The starting design is a 68-residue minibinder that lies across a GIY-YIG nuclease family protein from an Aerophobetes bacterium.

Target sequence: MGAEKRIKQAKGVYALFILIKKDISVKVGALGVIKFRKGSYVYIGSAQKGIKGRIMRHMRRKKKKFWHIDYLLAQRPVEIEKIICKEAKKEEECKLARALTKFGEPIRGFGCSDCYCESHLFRIKEQYVSGGIDVF

Starting binder: QEEEEEEESKDPLFRKVKKIMEEEPSFGLVLAIDLSKIDKGKEEKRLAFVERRFKRFEEELEEEEEQQ

In silico complex, binder last:
Amino acid sequence: MGAEKRIKQAKGVYALFILIKKDISVKVGALGVIKFRKGSYVYIGSAQKGIKGRIMRHMRRKKKKFWHIDYLLAQRPVEIEKIICKEAKKEEECKLARALTKFGEPIRGFGCSDCYCESHLFRIKEQYVSGGIDVF
Amino acid sequence: QEEEEEEESKDPLFRKVKKIMEEEPSFGLVLAIDLSKIDKGKEEKRLAFVERRFKRFEEELEEEEEQQ
């Protein structure tokens, strides 16, 4: 079996670096209407049926909405700027989400239907958006 | 020096998250894709870029397996 089949079937975790270019209000499924301030955001997710397919799906703006992130990514001022992913077990998703609590303000409950993390989406604090500044 | 690697170091959060993901003891290879320089109004171009990065990543994984 080649690496292509391995990647198509790989379970993994990923981070989407998202730019919201202006203030917007979005109805996010059962969470209701959420106001998103202009800024840089990071979303943490996982894929159980193939990480490549999940990432490619996130890149398409028109799609049936299942996850909280689908409602946000459908909005015109919202763009994915960077992606990091790797093959990983589902448990690593929440570990990564918790690691981001230091760097951003959580959007409470976002992406948390089946876990007790505070959030899987964070508005990144301004000090961490600037290039070349090491504040960690 | 004028390598692209130094330009990537100017986004410290991206580098930090990448390092966090690399240090987890599961599989070793991390795929990192920067779309910020690709025209945001051209969805097909952005999708093609991501597809090419996955293809290169698949090739890197195959090379790693052959060296074991």

The binder's strand pairs with a target strand, with Leu31, Ile33 and Leu35 forming backbone hydrogen bonds to target Cys85, Ile83 and Glu81. Its second helix covers a hydrophobic patch around target Phe17 and Ile84, and its third runs along target Ile55, Met56 and Met59. All structures and outcomes here come from computation, and no affinity has been measured.

## Positions 27 and 31

What happens with aspartate in place of both binder Phe27 and Leu31? The pair is predicted to impair binding. Asp31 keeps the backbone bond to target Cys85 but loses leucine's side-chain packing, while loop residue 27 gives up faint contacts with target Arg6 and Glu87. A charge may be a poor substitute for nonpolar cover on this strand.

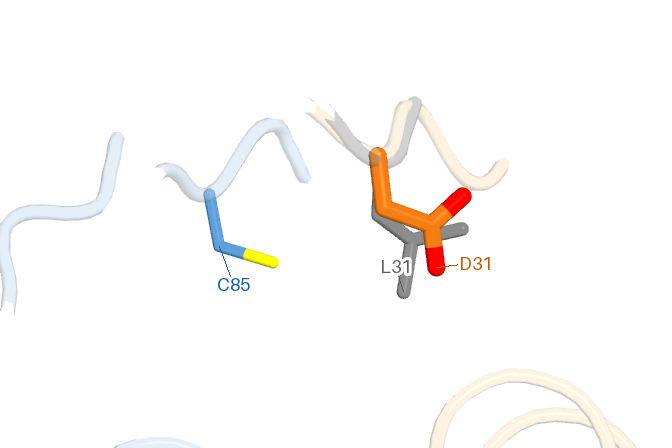
Aspartate in place of Leu31 beside target Cys85, with the old side chain gray, the new orange and target residues blue, as in all close-ups. Each close-up shows one of several predicted models, with close polar atoms joined by dashes; only those that persist from model to model count as bonds in the text.

## Positions 15 and 17

How does the second helix take leucine in place of Arg15 and methionine in place of Val17? Predicted binding is about the same. Position 15 has no lasting target contact either way. The longer Met17 stays against target Phe17 and trades Ile84 for Leu96 and Leu100. The starting design stands.

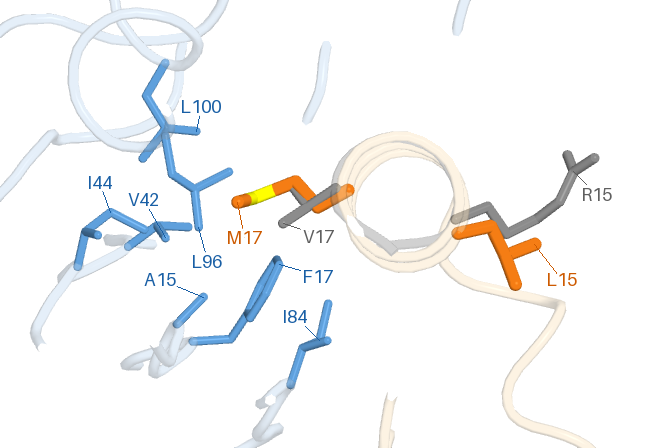
Met17 and Leu15, with target Phe17, Ile84, Leu96 and Leu100.

## Positions 30 and 54

What about tryptophan in place of binder Val30 and methionine in place of Phe54? This variant is predicted to impair binding. Trp30 meets target Lys86, as valine does. In the third helix, Met54 exchanges target Ile7 for Ile51, and binder Glu58 loses its salt bridge to target Lys52. Either mutation could be responsible.

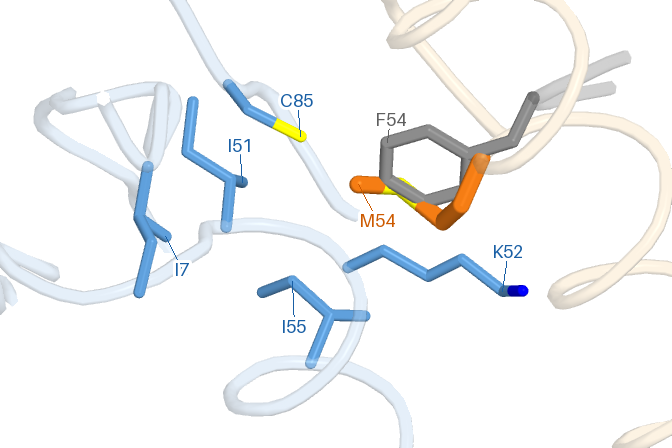
Methionine in place of Phe54, among target Ile7, Ile51, Lys52, Ile55 and Cys85.

## Positions 13 and 17

Does methionine in place of both binder Leu13 and Val17 matter? Together they are predicted to leave binding much as it is. Met13 retains leucine's target partners, Phe17, Phe103 and Ile124, and Met17 adds Leu96 and Leu100. The patch appears to accept flexible hydrophobic chains, but neither is kept.

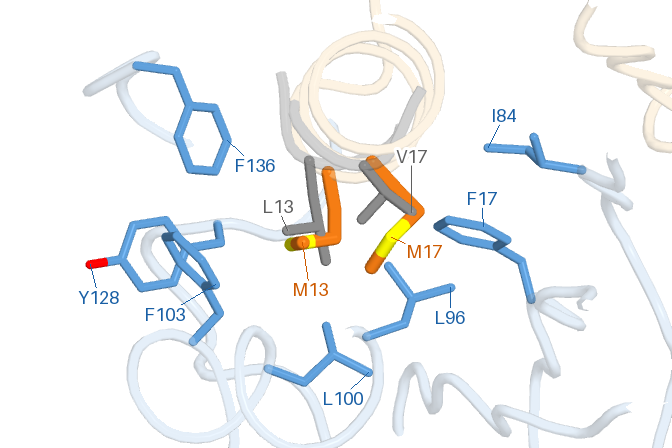
Met13 and Met17 near target Phe17, Leu96, Leu100 and Phe103.

## Positions 17 and 27

What follows from methionine in place of binder Val17 with proline in place of Phe27? The combination is predicted to improve binding and becomes the best design so far. Met17 again reaches target Leu96 and Leu100. Pro27 only grazes target Lys86, but binder Pro25 now rests against target Glu92. Since Met17 brings no gain with its earlier partners, proline may help by shaping the loop, alone or together with methionine.

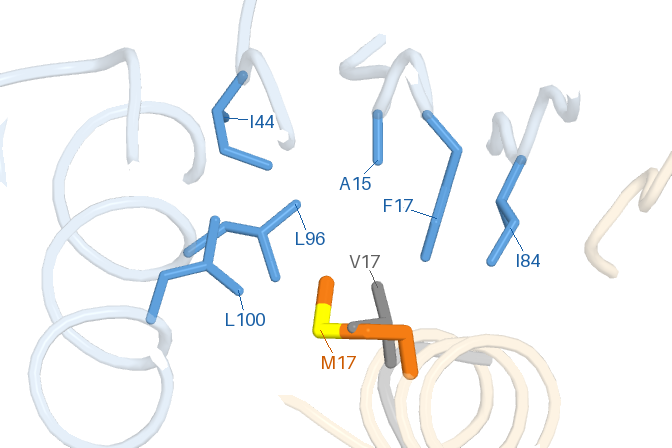
Methionine in place of Val17, with target Phe17, Ile84, Leu96 and Leu100.

## Positions 25 and 43

How does this design respond to arginine in place of Pro25 and aspartate in place of Glu43? The mutations are predicted to impair binding. Arg25 abandons the loop's proline contact with target Glu92. Asp43, in the third helix, gains a salt bridge to target Arg61 but sits near the like-charged Glu79. Repulsion or altered loop shape may outweigh the new bridge.

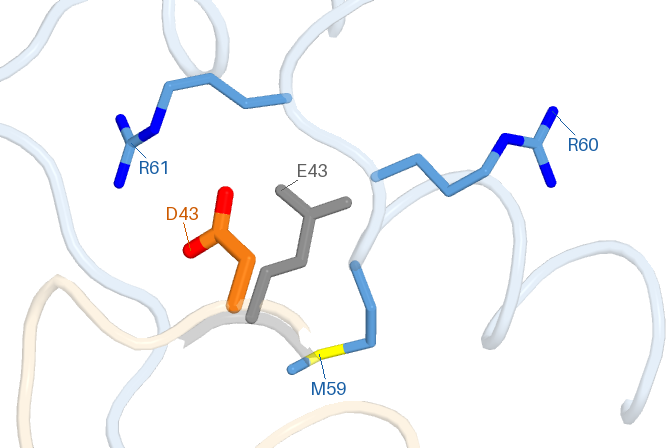
Aspartate in place of Glu43, near target Met59, Arg60 and Arg61.

## Positions 24 and 54

What comes of leucine in place of binder Glu24 and isoleucine in place of Phe54? An improvement in binding is predicted, and both join Met17 and Pro27 in the best design so far. Leu24 lies against target Glu92, plausibly a better neighbor for it than another acid. The smaller Ile54 keeps target Lys52 and Ile55 but releases Ile51 and Cys85. Binder Glu22 also gains a hydrogen bond involving the backbone with target Lys86. The credit cannot be divided.

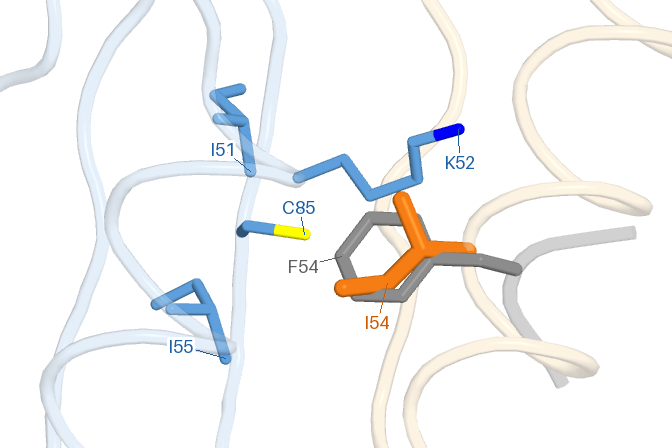
Isoleucine in place of Phe54, with target Ile51, Lys52, Ile55 and Cys85.

## Positions 18 and 62

What do methionine in place of binder Lys18 and alanine in place of Glu62 do? They make little difference to predicted binding and are dropped. Met18 makes fuller contact with target Ile84, while Ala62 just brushes target Lys8. Both positions seem peripheral.

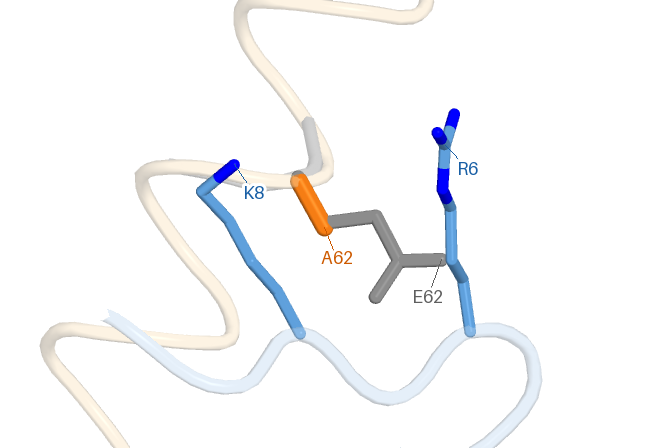
Alanine in place of Glu62, near target Arg6 and Lys8.

## Positions 14 and 21

How does the second helix fare with leucine in place of Phe14 and alanine in place of Met21? Predicted binding holds steady, and the best design so far stays. Leu14 preserves contact with target Phe17, Lys82 and Ile84. Ala21 keeps the backbone bond to target Lys86 but loses Val13, Ile84, Cys85 and Leu96. New packing by binder Ile33 and Leu35 might compensate.

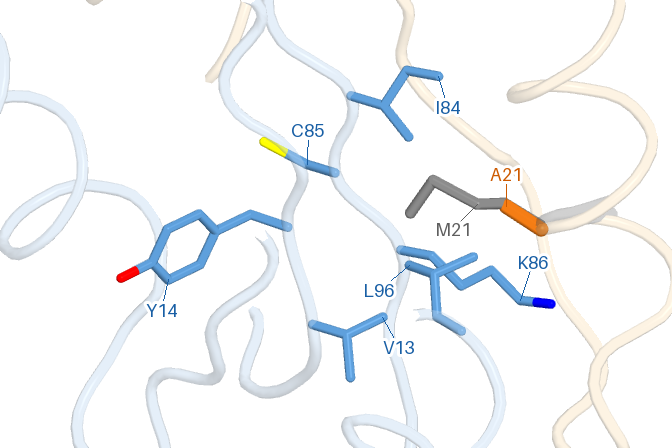
Alanine in place of Met21, with target Val13, Ile84, Cys85, Lys86 and Leu96.

## Positions 18 and 24

What is the effect of glutamate in place of binder Lys18 and aspartate in place of Leu24? The two acids are predicted to impair binding. Position 18 still only skims target Ile84. Asp24 gains a backbone bond with target Lys86 but loses the packing against Glu92, consistent with this loop position disfavoring negative charge.

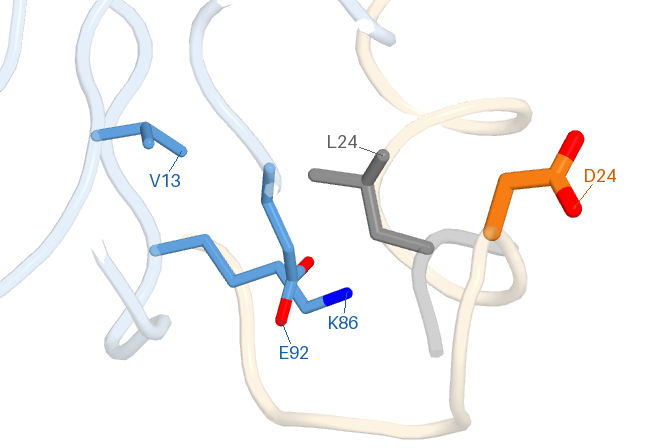
Aspartate in place of Leu24, near target Val13, Lys86 and Glu92.

## Positions 14 and 34

What about serine in place of binder Phe14 and asparagine in place of Asp34? Binding is predicted to be essentially unchanged, and neither is adopted. Ser14 replaces hydrophobic packing with a hydrogen bond to target Lys82, which strand residue 34 still touches. Binder Met17 extends to target Ala15 and Ile84, perhaps covering for the missing ring.

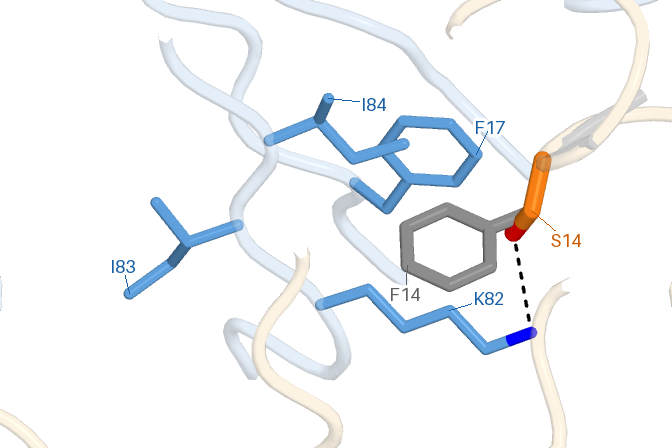
Serine in place of Phe14, with target Phe17, Lys82 and Ile84.

## Positions 14 and 50

What happens with tryptophan in place of binder Phe14 and leucine in place of Val50? This pairing is predicted to impair binding severely. Trp14 adds target Ile83 to its contacts, while Leu50 swaps target Met59 for Ile55, displacing or at least replacing binder Ile54 there. Crowding is possible, but the contacts do not explain so large a drop.

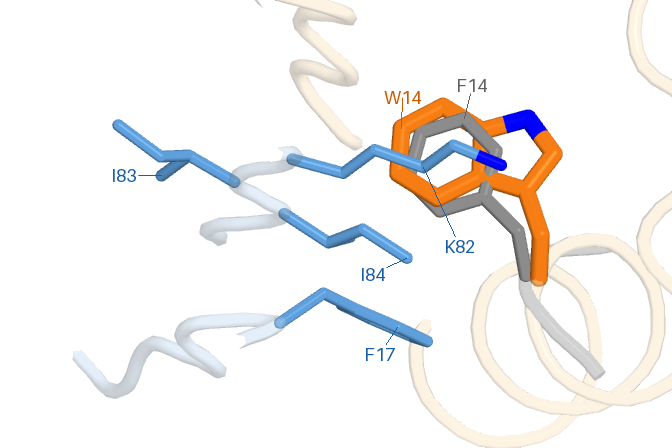
Tryptophan in place of Phe14, against target Phe17, Lys82, Ile83 and Ile84.

## Positions 25 and 27

How does the binder's loop take methionine in place of Pro25 and phenylalanine in place of Pro27? A large impairment of binding is predicted. Met25 adds target Val13, Lys86 and Leu96 to Glu92, while position 27 remains marginal. Yet binder Ser26 loses its packing against target Ala88 and its backbone bond with Glu92. The prolines' restricted backbones may matter more than extra contact.

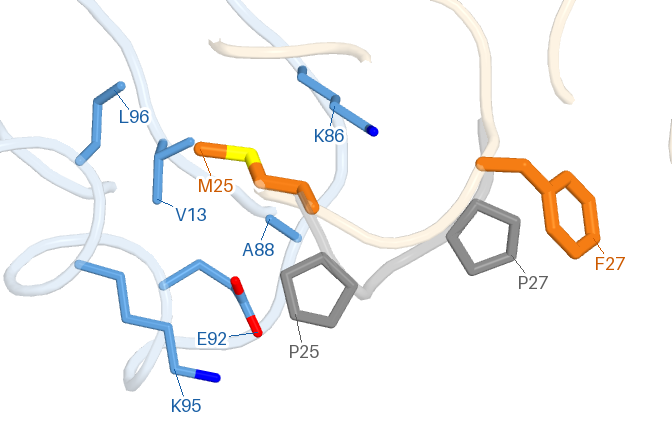
Met25 and Phe27, with target Val13, Lys86, Ala88, Glu92 and Leu96.

## Positions 58 and 61

Does glutamine in place of both binder Glu58 and Leu61 matter? Predicted binding scarcely moves, so the variant is set aside. Both positions let go of target Lys8, and 58 also loses Ala10. Binder Glu51 regains a salt bridge to target Lys52, suggesting that the third helix has interchangeable contacts.

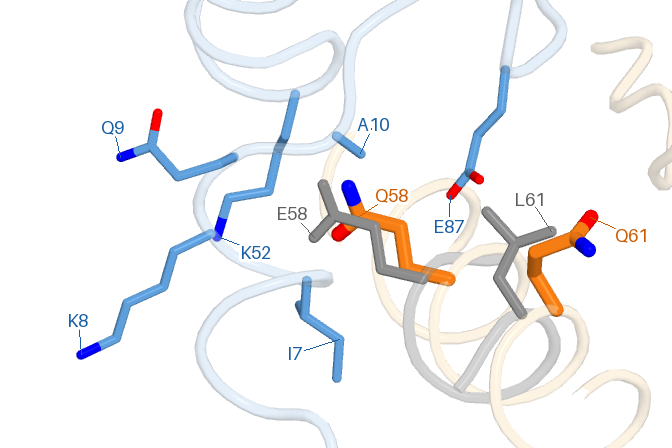
Gln58 and Gln61, near target Lys8, Ala10, Lys52 and Glu87.

## Positions 34 and 46

What follows from tyrosine in place of binder Asp34 and aspartate in place of Arg46? They are predicted to impair binding sharply, and no reliable bound arrangement emerges. Before mutation, Asp34 touches target Lys82, while Arg46 forms a salt bridge with target Glu79 and bonds to the backbone of Ile80. Reversing that charge could cause repulsion, though tyrosine's bulk may also contribute.

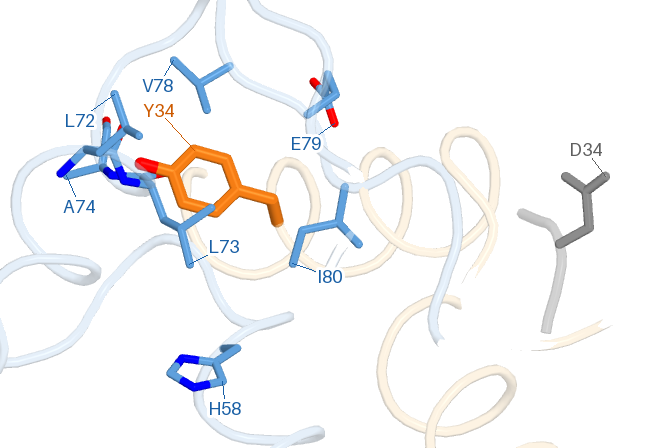
Tyrosine in place of Asp34, with the variant laid onto the earlier design's pose and target Val78, Glu79 and Ile80 among the residues drawn.

## Positions 50 and 58

What comes of phenylalanine in place of binder Val50 and leucine in place of Glu58? No clear change in binding is predicted, and neither is retained. Phe50 keeps target Met56, Met59 and Ile83 and adds Ile55, while Leu58 shifts from target Lys8 and Ala10 to Lys52. Position 50 seems to accept bulk, which casts more suspicion on Trp14 in the earlier Leu50 variant.

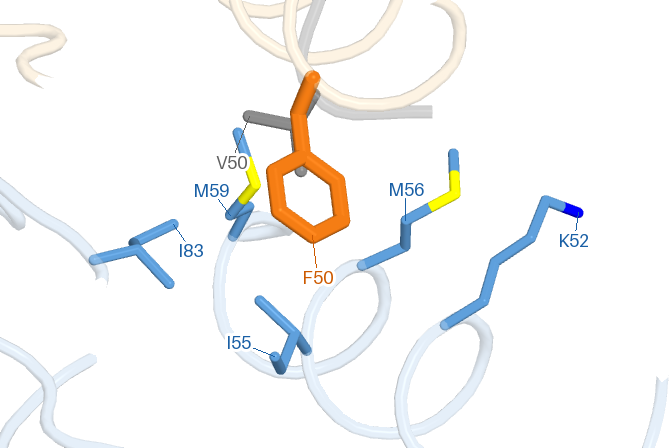
Phenylalanine in place of Val50, with target Ile55, Met56, Met59 and Ile83.

## Positions 13 and 18

What do isoleucine in place of binder Leu13 and arginine in place of Lys18 do? Predicted binding stays level, so the best design so far remains. Ile13 keeps leucine's hydrophobic partners and adds packing and a backbone bond with target Tyr128. Arg18, like lysine, hardly reaches target Ile84.

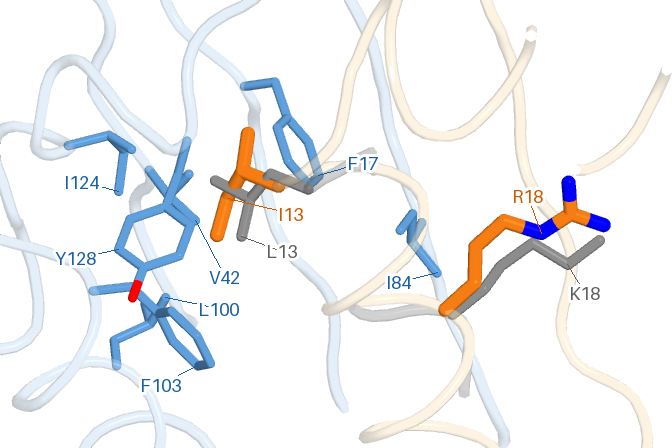
Ile13 and Arg18, with target Phe17, Ile84, Phe103, Ile124 and Tyr128.

## What the predictions favor

The best design overall carries Met17, Leu24, Pro27 and Ile54. It is predicted to bind far better than the start, with a confidently modelled interface.

Final binder: QEEEEEEESKDPLFRKMKKIMEELPSPGLVLAIDLSKIDKGKEEKRLAFVERRIKRFEEELEEEEEQQ

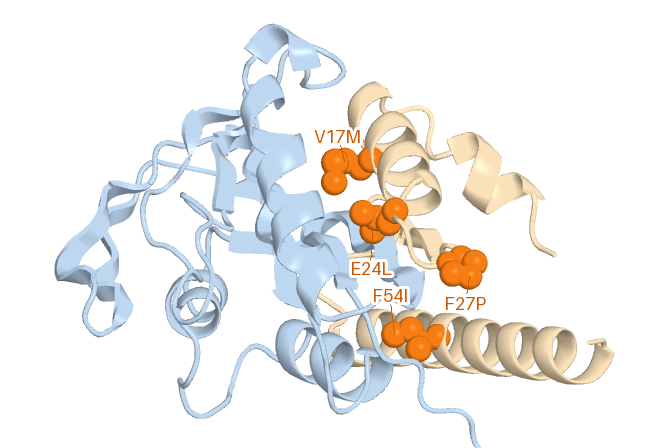
The final complex, with the target pale blue, the binder pale orange and side chains that differ from the start as orange spheres.

The predictions favor a binder strand paired with target residues 81 to 85, with leucine at binder position 31. On one side, hydrophobic binder residues 13 and 17 cover target Phe17, Leu96, Leu100 and Phe103. On the other, hydrophobic residues 47, 50 and 54 follow target Ile55, Met56 and Met59. The loop near target Glu92 does best with leucine at 24 and prolines at 25 and 27, and Arg46 complements target Glu79. Binder positions 14 and 21 tolerate smaller residues, and 58, 61 and 62 appear flexible in their needs.

The changes to avoid, all seen only in paired mutations, are aspartate at binder positions 24, 31 or 46, tryptophan at 14, tyrosine at 34 and loss of the loop prolines. Added contacts alone do not reliably improve predicted binding.